# Minibinder design against a DUF1566 domain-containing protein

The surface that the binder covers is a group of β-strands and their neighbouring loops, where aromatic side chains lie among small and polar residues. It belongs to a DUF1566 domain-containing protein from Rhodanobacteraceae, and the sequence here may represent just one domain. Every structure and binding effect below is computed rather than measured.

Target sequence: MSLLQNLTFIKIGATGEALPIEATEWDAVHVPELGLMYSADNVGGKRLDEEDADAACSALTLGGFTDWAQPSHRFELEAILDLSKYGPAIDERFFRNVKNDWYRTKHAITGSSGYVWFVRFSDGSVNGNYRNGRCWCRAVRSVSPSGQ

Starting 76-residue minibinder: MITADEAFVILLKAVTEHAKKHGTKVELSLTITPRGEATHRIEFEDGRVLELRFPDSEAIPEESVRAAAEFIRELQ

The predicted pose of the binder on its target:
Amino acid sequence: MSLLQNLTFIKIGATGEALPIEATEWDAVHVPELGLMYSADNVGGKRLDEEDADAACSALTLGGFTDWAQPSHRFELEAILDLSKYGPAIDERFFRNVKNDWYRTKHAITGSSGYVWFVRFSDGSVNGNYRNGRCWCRAVRSVSPSGQ
Amino acid sequence: MITADEAFVILLKAVTEHAKKHGTKVELSLTITPRGEATHRIEFEDGRVLELRFPDSEAIPEESVRAAAEFIRELQ
């Protein structure tokens, strides 16, 4: 069972167009209920520290968009988990190459700016650890009310 | 009762004091499971580990955390 039920996942093509569920190539996943779009794959192809993850997200063009960033809040990753699944706890029809490992966010632990939250996609646990630890990254962007 | 985040701050202060006093590296992390169980883990440079496990990340006994912090500050 996912943390949020009834989420809609829409595959997004290279020009920002909505694709059918059977599409075999897509850049991103739009989740209208959250007002967020996620990179379909990991950023940079390896574990990244915070600075490298920021640079890699800033350099992305996915779906024709260039405003990609690290998740600003751990909820942005927690929200797309499906806890009815394990290893990874996410719908792999939409999210490719998900690692059973920690994914970084920029969400600081309250009162401890040197430490941020990471989300483990194998089971949905969260971990507060040093912000420059190297971890996997998924990029996110906000989708405007007009769909852009 | 305090949250796991508040407990983390108390422990971090103690860990930082210990590390500075002894000139050593001490690592602190916090894990919260989907069921809300919290584990604070402290690993000292010499390999000693202290783990504080709590069943509810939103209701941690503050006195237990402060006792652990004092132990960390006094540990050789």
């Amino acid at each position: 069972m996912s943390l949020l039920q009834n989420l809609t996942f829409i595959k997004i093509g290279a020009t920002g167009e909505a694709l059918p569920i059977e599409a075999t190539e897509w850049d991103a996943v739009h989740v209208p209920e959250l007002g967020l779009m996620y990179s379909a794959d990991n950023v940079g192809g390896k574990r990244l520290d915070e600075e490298d993850a920021d640079a890699a997200c800033s350099a992305l063009t996915l779906g024709g968009f260039t405003d990609w960033a690290q998740p600003s809040h751990r909820f942005e990753l927690e929200a797309i988990l499906d806890l009815s699944k394990y290893g990874p706890a996410i719908d792999e029809r939409f999210f490719r190459n998900v690692k059973n490992d920690w994914y970084r966010t920029k969400h600081a632990i309250t009162g401890s700016s040197g430490y941020v939250w990471f989300v483990r996609f194998s089971d949905g646990s969260v971990n507060g650890n040093y912000r420059n630890g190297r971890c996997w990254c998924r990029a996110v962007r906000s989708v405007s009310p007009s769909g852009q | 009762m305090i949250t796991a985040d508040e407990a983390f701050v108390i422990l971090l202060k103690a860990v930082t004091e210990h590390a500075k006093k002894h000139g050593t590296k001490v690592e602190l992390s916090l894990t919260i499971t989907p069921r809300g169980e919290a584990t604070h883990r402290i690993e000292f440079e010499d390999g000693r580990v202290l783990e504080l496990r709590f069943p509810d990340s939103e209701a941690i006994p503050e006195e237990s955390v402060r006792a652990a912090a004092e132990f960390i500050r006094e540990l050789q």

The binder's first helix brings Asp5, Phe8, Val9 and Leu12 against the target's Ile109, Gly111, Ser112 and Tyr115. Its first strand, through Leu30, Thr31 and Ile32, pairs with the target's strand from Val126 to Gly128 and covers the target's Trp117. Binder Pro34 follows in a loop. Each mutant is made from the running best and compared with it.

## 1. Position 9

The first mutant has alanine in place of Val9, a binder helix residue resting on the target's Gly111. The edit is predicted to be beneficial and is carried forward. Ala9 only grazes the target's Ser112, so added contact does not explain the gain. Removing a β-branched residue, which helices accommodate poorly, may be what helps.

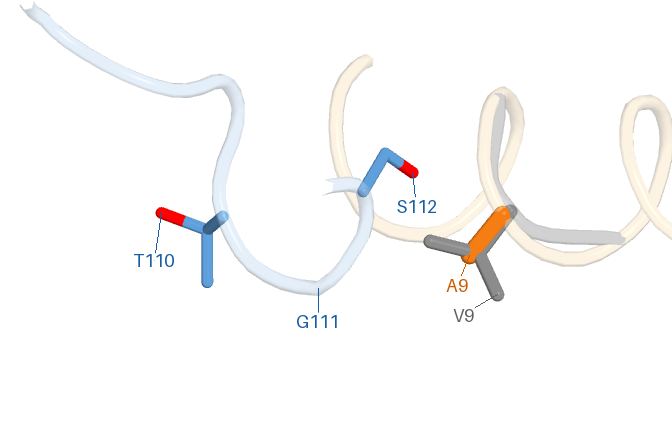
Alanine in place of Val9 near target Thr110, Gly111 and Ser112, with the old side chain gray, the new one orange and target residues blue. The close-ups each come from a single predicted structure, whose polar contacts are dashed; a bond that most other predictions lack is treated as absent in the text.

## 2. Position 30

Next comes isoleucine in place of Leu30. This binder strand residue lies against the target's Trp117, and its backbone hydrogen-bonds to target Asn127 and Gly128. The result is a large predicted gain, and the running best now carries Ala9 and Ile30. Isoleucine keeps those interactions and also packs against Gly128. β-branching suits a strand, so it probably steadies the pairing while filling the space over the glycine.

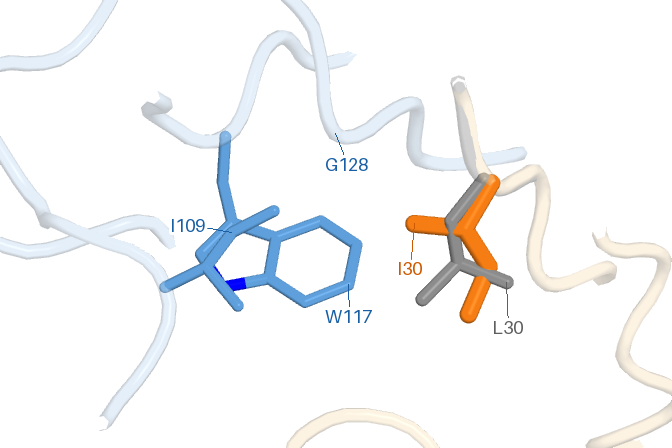
Isoleucine in place of Leu30, beside target Ile109, Trp117 and Gly128.

## 3. Position 5

This mutant has serine in place of binder Asp5, which in the running best touches the target's Ile109 and Thr110 and hydrogen-bonds to the latter, including its backbone. It underperforms badly in silico. No reliable binding arrangement emerges, leaving the cause uncertain. Aspartate may matter for its reach, or because negative charge stabilizes the start of a helix.

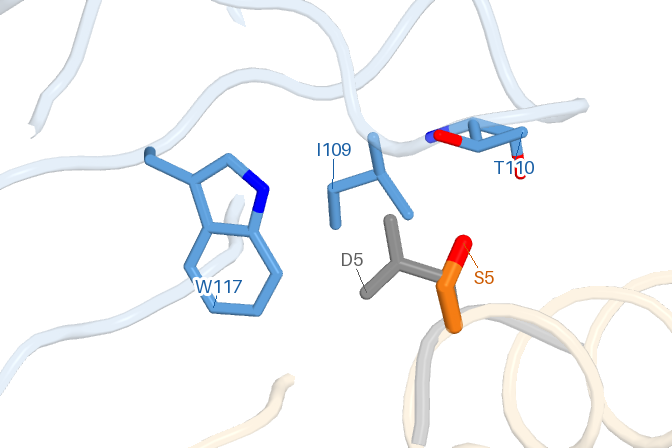
Serine in place of Asp5, laid onto the running best's pose near target Ile109, Thr110 and Trp117.

## 4. Position 8

The edit is valine in place of Phe8, the binder ring that nestles against the target's Ile109, Ser112 and Tyr115. It is predicted to destabilize the complex substantially. Val8 reaches only Ile109, and a new hydrogen bond from the backbone of binder Leu28 to Tyr115 does not compensate. Valine is probably too short to span this patch.

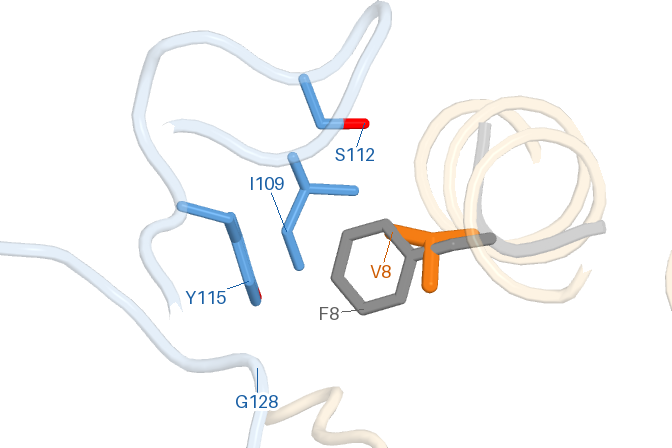
Valine in place of Phe8, with target Ile109, Ser112, Tyr115 and Gly128.

## 5. Position 32

Here the binder has methionine in place of Ile32, which contacts the target's Trp117 and Val126 and pairs with the Val126 backbone. The edit is expected to reduce affinity sharply. Met32 keeps the same partners, although binder Pro34 loses touch with target Ser125. The contacts explain little of so large a loss; a flexible, unbranched chain may hold the strand less firmly.

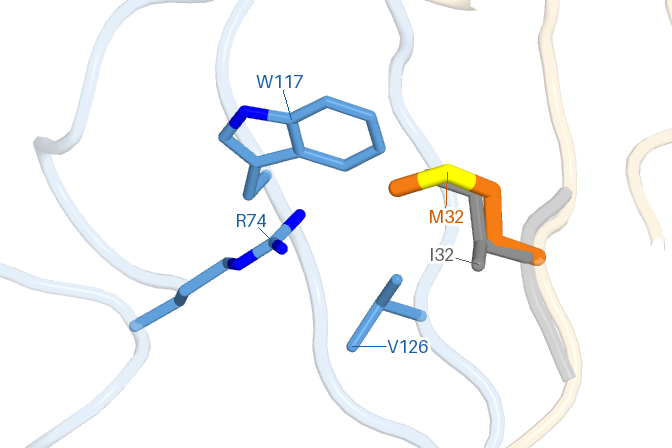
Methionine in place of Ile32, near target Arg74, Trp117 and Val126.

## 6. Positions 5 and 34

Two binder edits come together: alanine in place of Asp5 and asparagine in place of Pro34. The aspartate contacts target Ile109 and Thr110, while the proline sits against target Leu83, Gly124 and Ser125. A large predicted loss follows. The binder settles in a different pose, with neither new residue in lasting contact. Both ends of the interface are altered, so the blame cannot be divided.

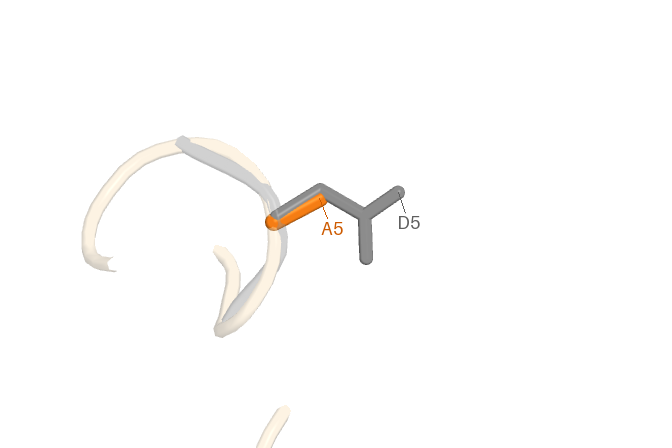
Alanine in place of Asp5, with the earlier binder laid onto the mutant's pose and no target residue near enough to draw.

## 7. Positions 8 and 9

This mutant combines methionine in place of Phe8 with isoleucine in place of Ala9. In the running best, the ring meets target Ile109, Ser112 and Tyr115, and the alanine brushes Ser112. The pair is predicted to be strongly deleterious, and the binder finds no dependable placement. Losing the flat ring or returning a β-branched residue to the helix could each contribute.

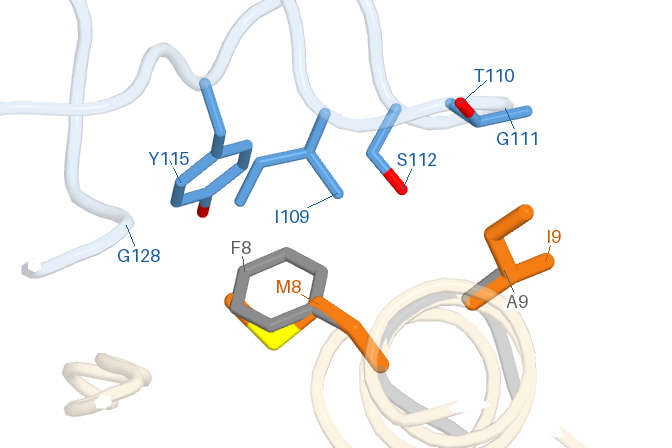
Methionine in place of Phe8 and isoleucine in place of Ala9, laid onto the running best's pose near target Ile109, Ser112 and Tyr115.

## 8. Positions 8 and 29

The binder receives tyrosine in place of Phe8 and glycine in place of Ser29. Phe8 covers the target patch around Tyr115, whereas Ser29 only skims target Asn127, Gly128 and Asn129. In silico, the mutant underperforms by a wide margin and yields no convincing complex. The added hydroxyl may fit poorly, and glycine may loosen the strand, but this pair cannot separate the two.

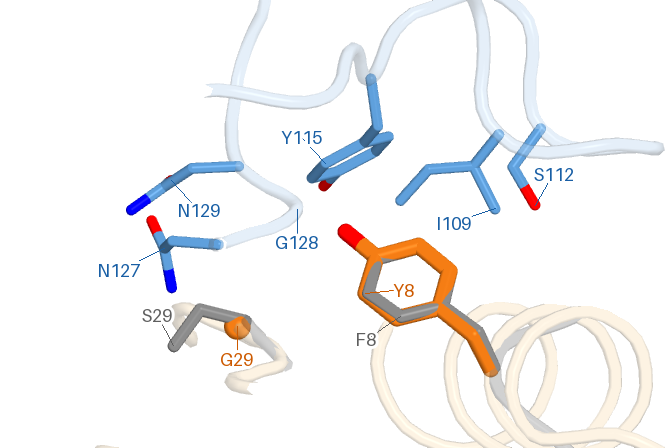
Tyrosine in place of Phe8 and glycine in place of Ser29, laid onto the running best's pose near target Tyr115, Asn127 and Asn129.

## 9. Positions 5 and 32

The edits are arginine in place of Asp5, the binder's link to target Thr110, and arginine in place of Ile32, which lies on target Trp117 and Val126. Together they are predicted to destabilize the complex severely. The pose changes, and neither arginine holds a steady contact. Charge reversal at the helix start and a charge on a hydrophobic patch are both plausible causes.

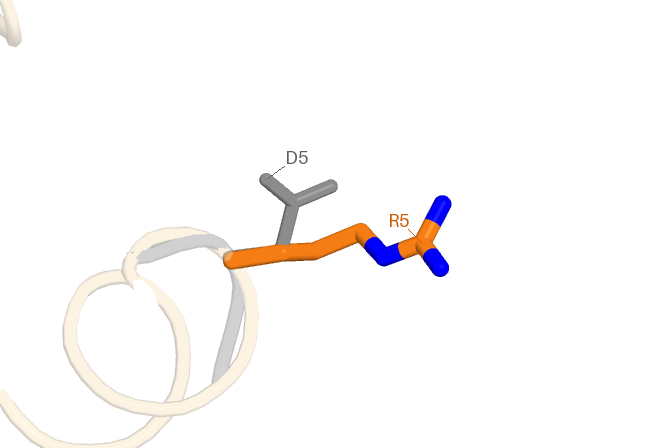
Arginine in place of Asp5, with the earlier binder laid onto the mutant's pose and no target residue within drawing range.

## 10. Position 34

This mutant has leucine in place of Pro34, the binder loop residue against target Leu83, Gly124 and Ser125. The predicted loss is large, and no trustworthy pose remains. Leucine is also nonpolar, which suggests that proline contributes through its compact ring or its restraint on the backbone.

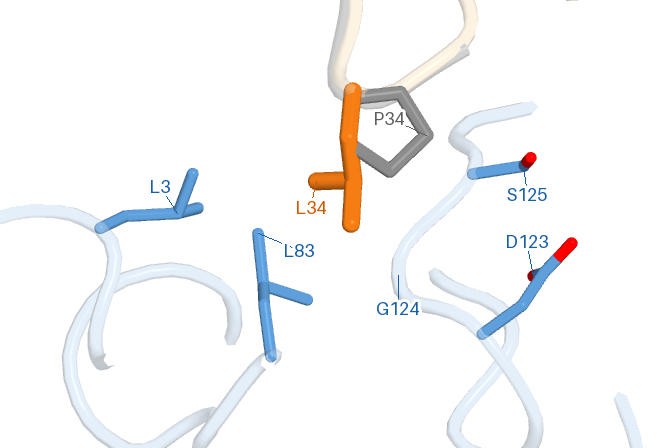
Leucine in place of Pro34, laid onto the running best's pose near target Leu83, Gly124 and Ser125.

## 11. Position 8

Tyrosine in place of Phe8 now appears alone, adding a hydroxyl to the binder ring that meets target Ile109, Ser112 and Tyr115. The edit is expected to reduce affinity greatly, and the binder's placement becomes uncertain. Tyrosine is therefore enough to account for the loss in mutant 8. A hydroxyl at the ring's tip may be buried without a partner or point into the target.

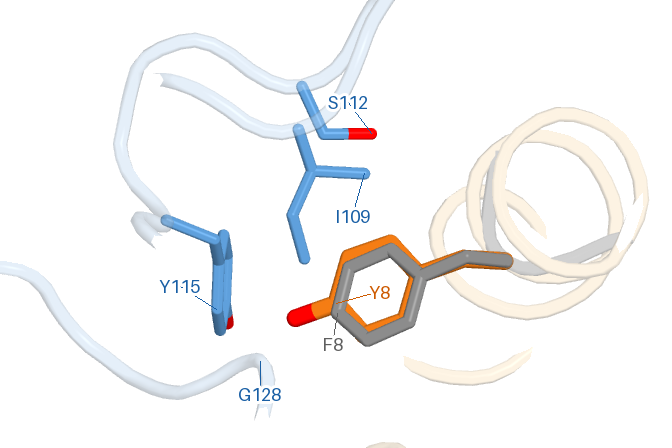
Tyrosine in place of Phe8, laid onto the running best's pose with target Ile109, Ser112, Tyr115 and Gly128.

## 12. Position 30

The binder takes arginine in place of Ile30, which covers target Trp117 and Gly128 and helps pair the two strands. This is predicted to be highly deleterious, with no credible bound arrangement. A long, charged side chain probably suits neither the nonpolar surface nor the close approach of the backbones.

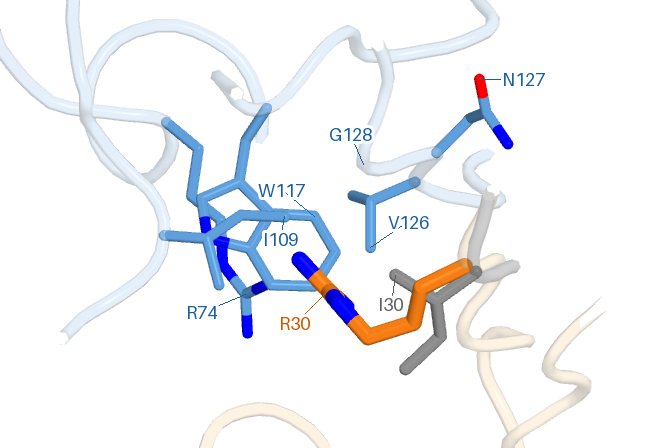
Arginine in place of Ile30, laid onto the running best's pose near target Arg74, Trp117 and Gly128.

## 13. Position 33

The edit is serine in place of Thr33, a binder strand residue in light contact with target Ser125. The mutant underperforms in silico. Ser33 keeps that light contact, but neighbouring Pro34 loses target Leu83. Threonine's branched side chain may help shape the strand and so position the proline.

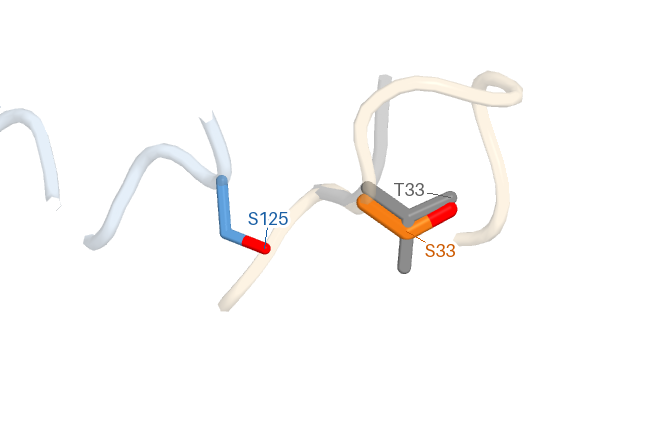
Serine in place of Thr33, beside target Ser125.

## 14. Positions 8 and 28

This mutant pairs tryptophan in place of Phe8 with glutamine in place of Leu28. The binder's phenylalanine lies against target Ile109, Ser112 and Tyr115, and its leucine grazes target Tyr115 and Asn129. The combination is predicted to be neutral, so the running best stays.

Trp8 keeps the ring's partners and adds a hydrogen bond to Ser112, while Gln28 remains peripheral. Binder Asp5 loses its packing against target Ile109 and Thr110 and its bond to the Thr110 backbone. Gains and losses may cancel, but a larger ring appears tolerable, at least alongside Gln28.

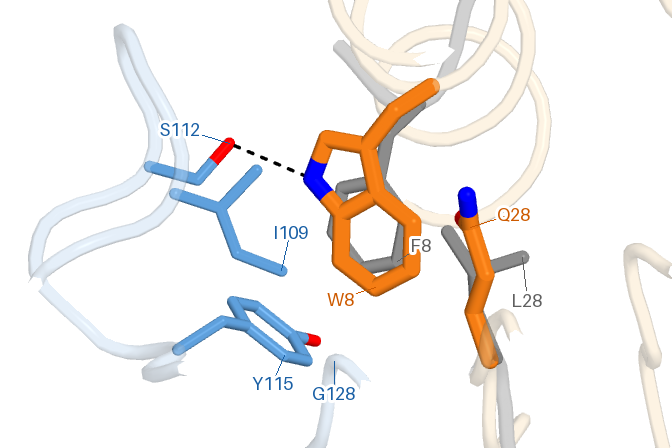
Tryptophan in place of Phe8 and glutamine in place of Leu28, with target Ile109, Ser112, Tyr115 and Gly128.

## 15. Positions 9 and 12

The binder helix receives leucine in place of Ala9 and glutamate in place of Leu12. The alanine brushes target Ser112, and the old leucine rests on target Tyr115. The mutant outperforms in silico and becomes the running best, keeping Ile30.

Leu9 packs against target Gly111 and Ser112. Glu12 contacts Ser112 and Tyr115 and hydrogen-bonds to the backbone of target Ser113, while binder Ser29 now settles against target Asn129. Leucine plausibly adds contact without β-branching, and glutamate suits an exposed loop backbone, though neither earns the credit alone. Binder Asp5 gives up Ile109 and its hydrogen bonds to Thr110, so those bonds appear dispensable here.

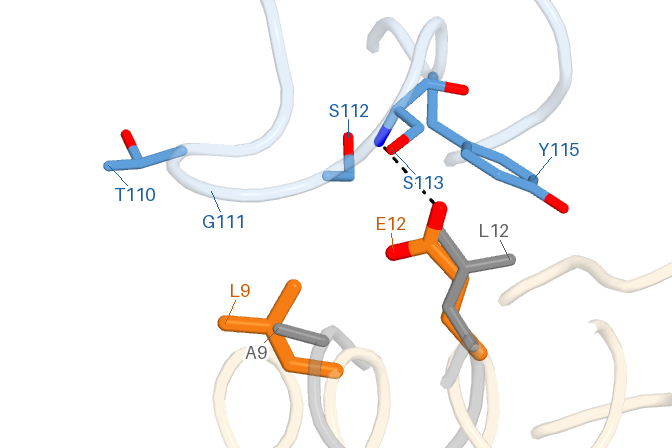
Leucine in place of Ala9 and glutamate in place of Leu12, near target Gly111, Ser112, Ser113 and Tyr115.

## 16. Positions 8 and 12

The edits are leucine in place of Phe8 and tryptophan in place of Glu12. Binder Phe8 now touches target Ile109 and Tyr115, while Glu12 meets target Ser112, Ser113 and Tyr115. The pair brings a large predicted loss and no well-defined complex. Removing the ring at 8 and exchanging a hydrogen-bond acceptor for bulk at 12 could each be responsible.

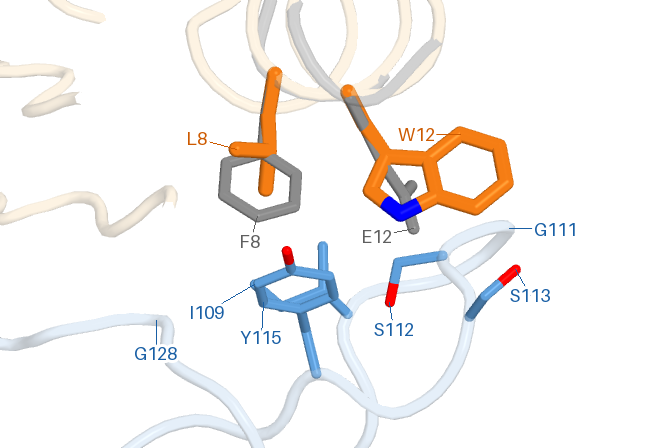
Leucine in place of Phe8 and tryptophan in place of Glu12, laid onto the running best's pose near target Ile109, Ser113 and Tyr115.

## 17. Positions 8 and 12

This mutant has threonine in place of Phe8 and proline in place of Glu12, the two binder residues that share the target's Tyr115. It is predicted to destabilize the complex heavily, and its pose is unreliable. Threonine offers little nonpolar surface and proline tends to break a helix, so packing and fold may both suffer.

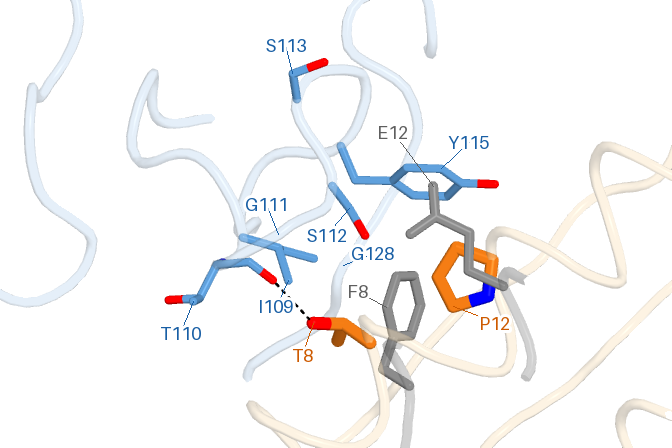
Threonine in place of Phe8 and proline in place of Glu12, near target Ile109, Ser112, Ser113 and Tyr115.

## The resulting design

The overall best is mutant 15, which differs from the start by Leu9, Glu12 and Ile30. It far outperforms the starting design in silico, and its interface is predicted with confidence.

Final sequence: MITADEAFLILEKAVTEHAKKHGTKVELSITITPRGEATHRIEFEDGRVLELRFPDSEAIPEESVRAAAEFIRELQ

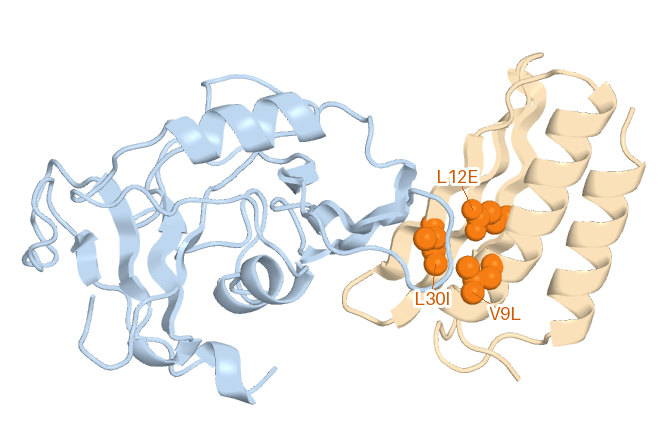
The whole final complex, with the target pale blue, the binder pale orange and side chains that differ from the start as orange spheres.

## What this target wants from a binder

The predictions favor a binder strand paired with target Val126 to Gly128, with isoleucines at 30 and 32 covering the target's Trp117. Between them, binder Thr31 hydrogen-bonds to target Asn127, though it is never varied. Threonine is preferred to serine at 33, and proline at 34 fits against target Leu83, Gly124 and Ser125.

On the binder helix, the predictions favor phenylalanine at 8 against target Ile109 and Tyr115, with tryptophan tolerated in one combination. Helix-friendly residues without β-branching appear to suit position 9, and the best pairing is Leu9 with Glu12, which reaches the target's Ser113 backbone. Asp5 is worth keeping despite its changing contacts, since every mutant lacking it is predicted to fare much worse.

The predictions argue against tyrosine or nonaromatic residues at 8, arginine at 30, methionine at 32 and leucine at 34. Arginine at 32, asparagine at 34 and tryptophan or proline at 12 also look risky, although each is seen only alongside another edit.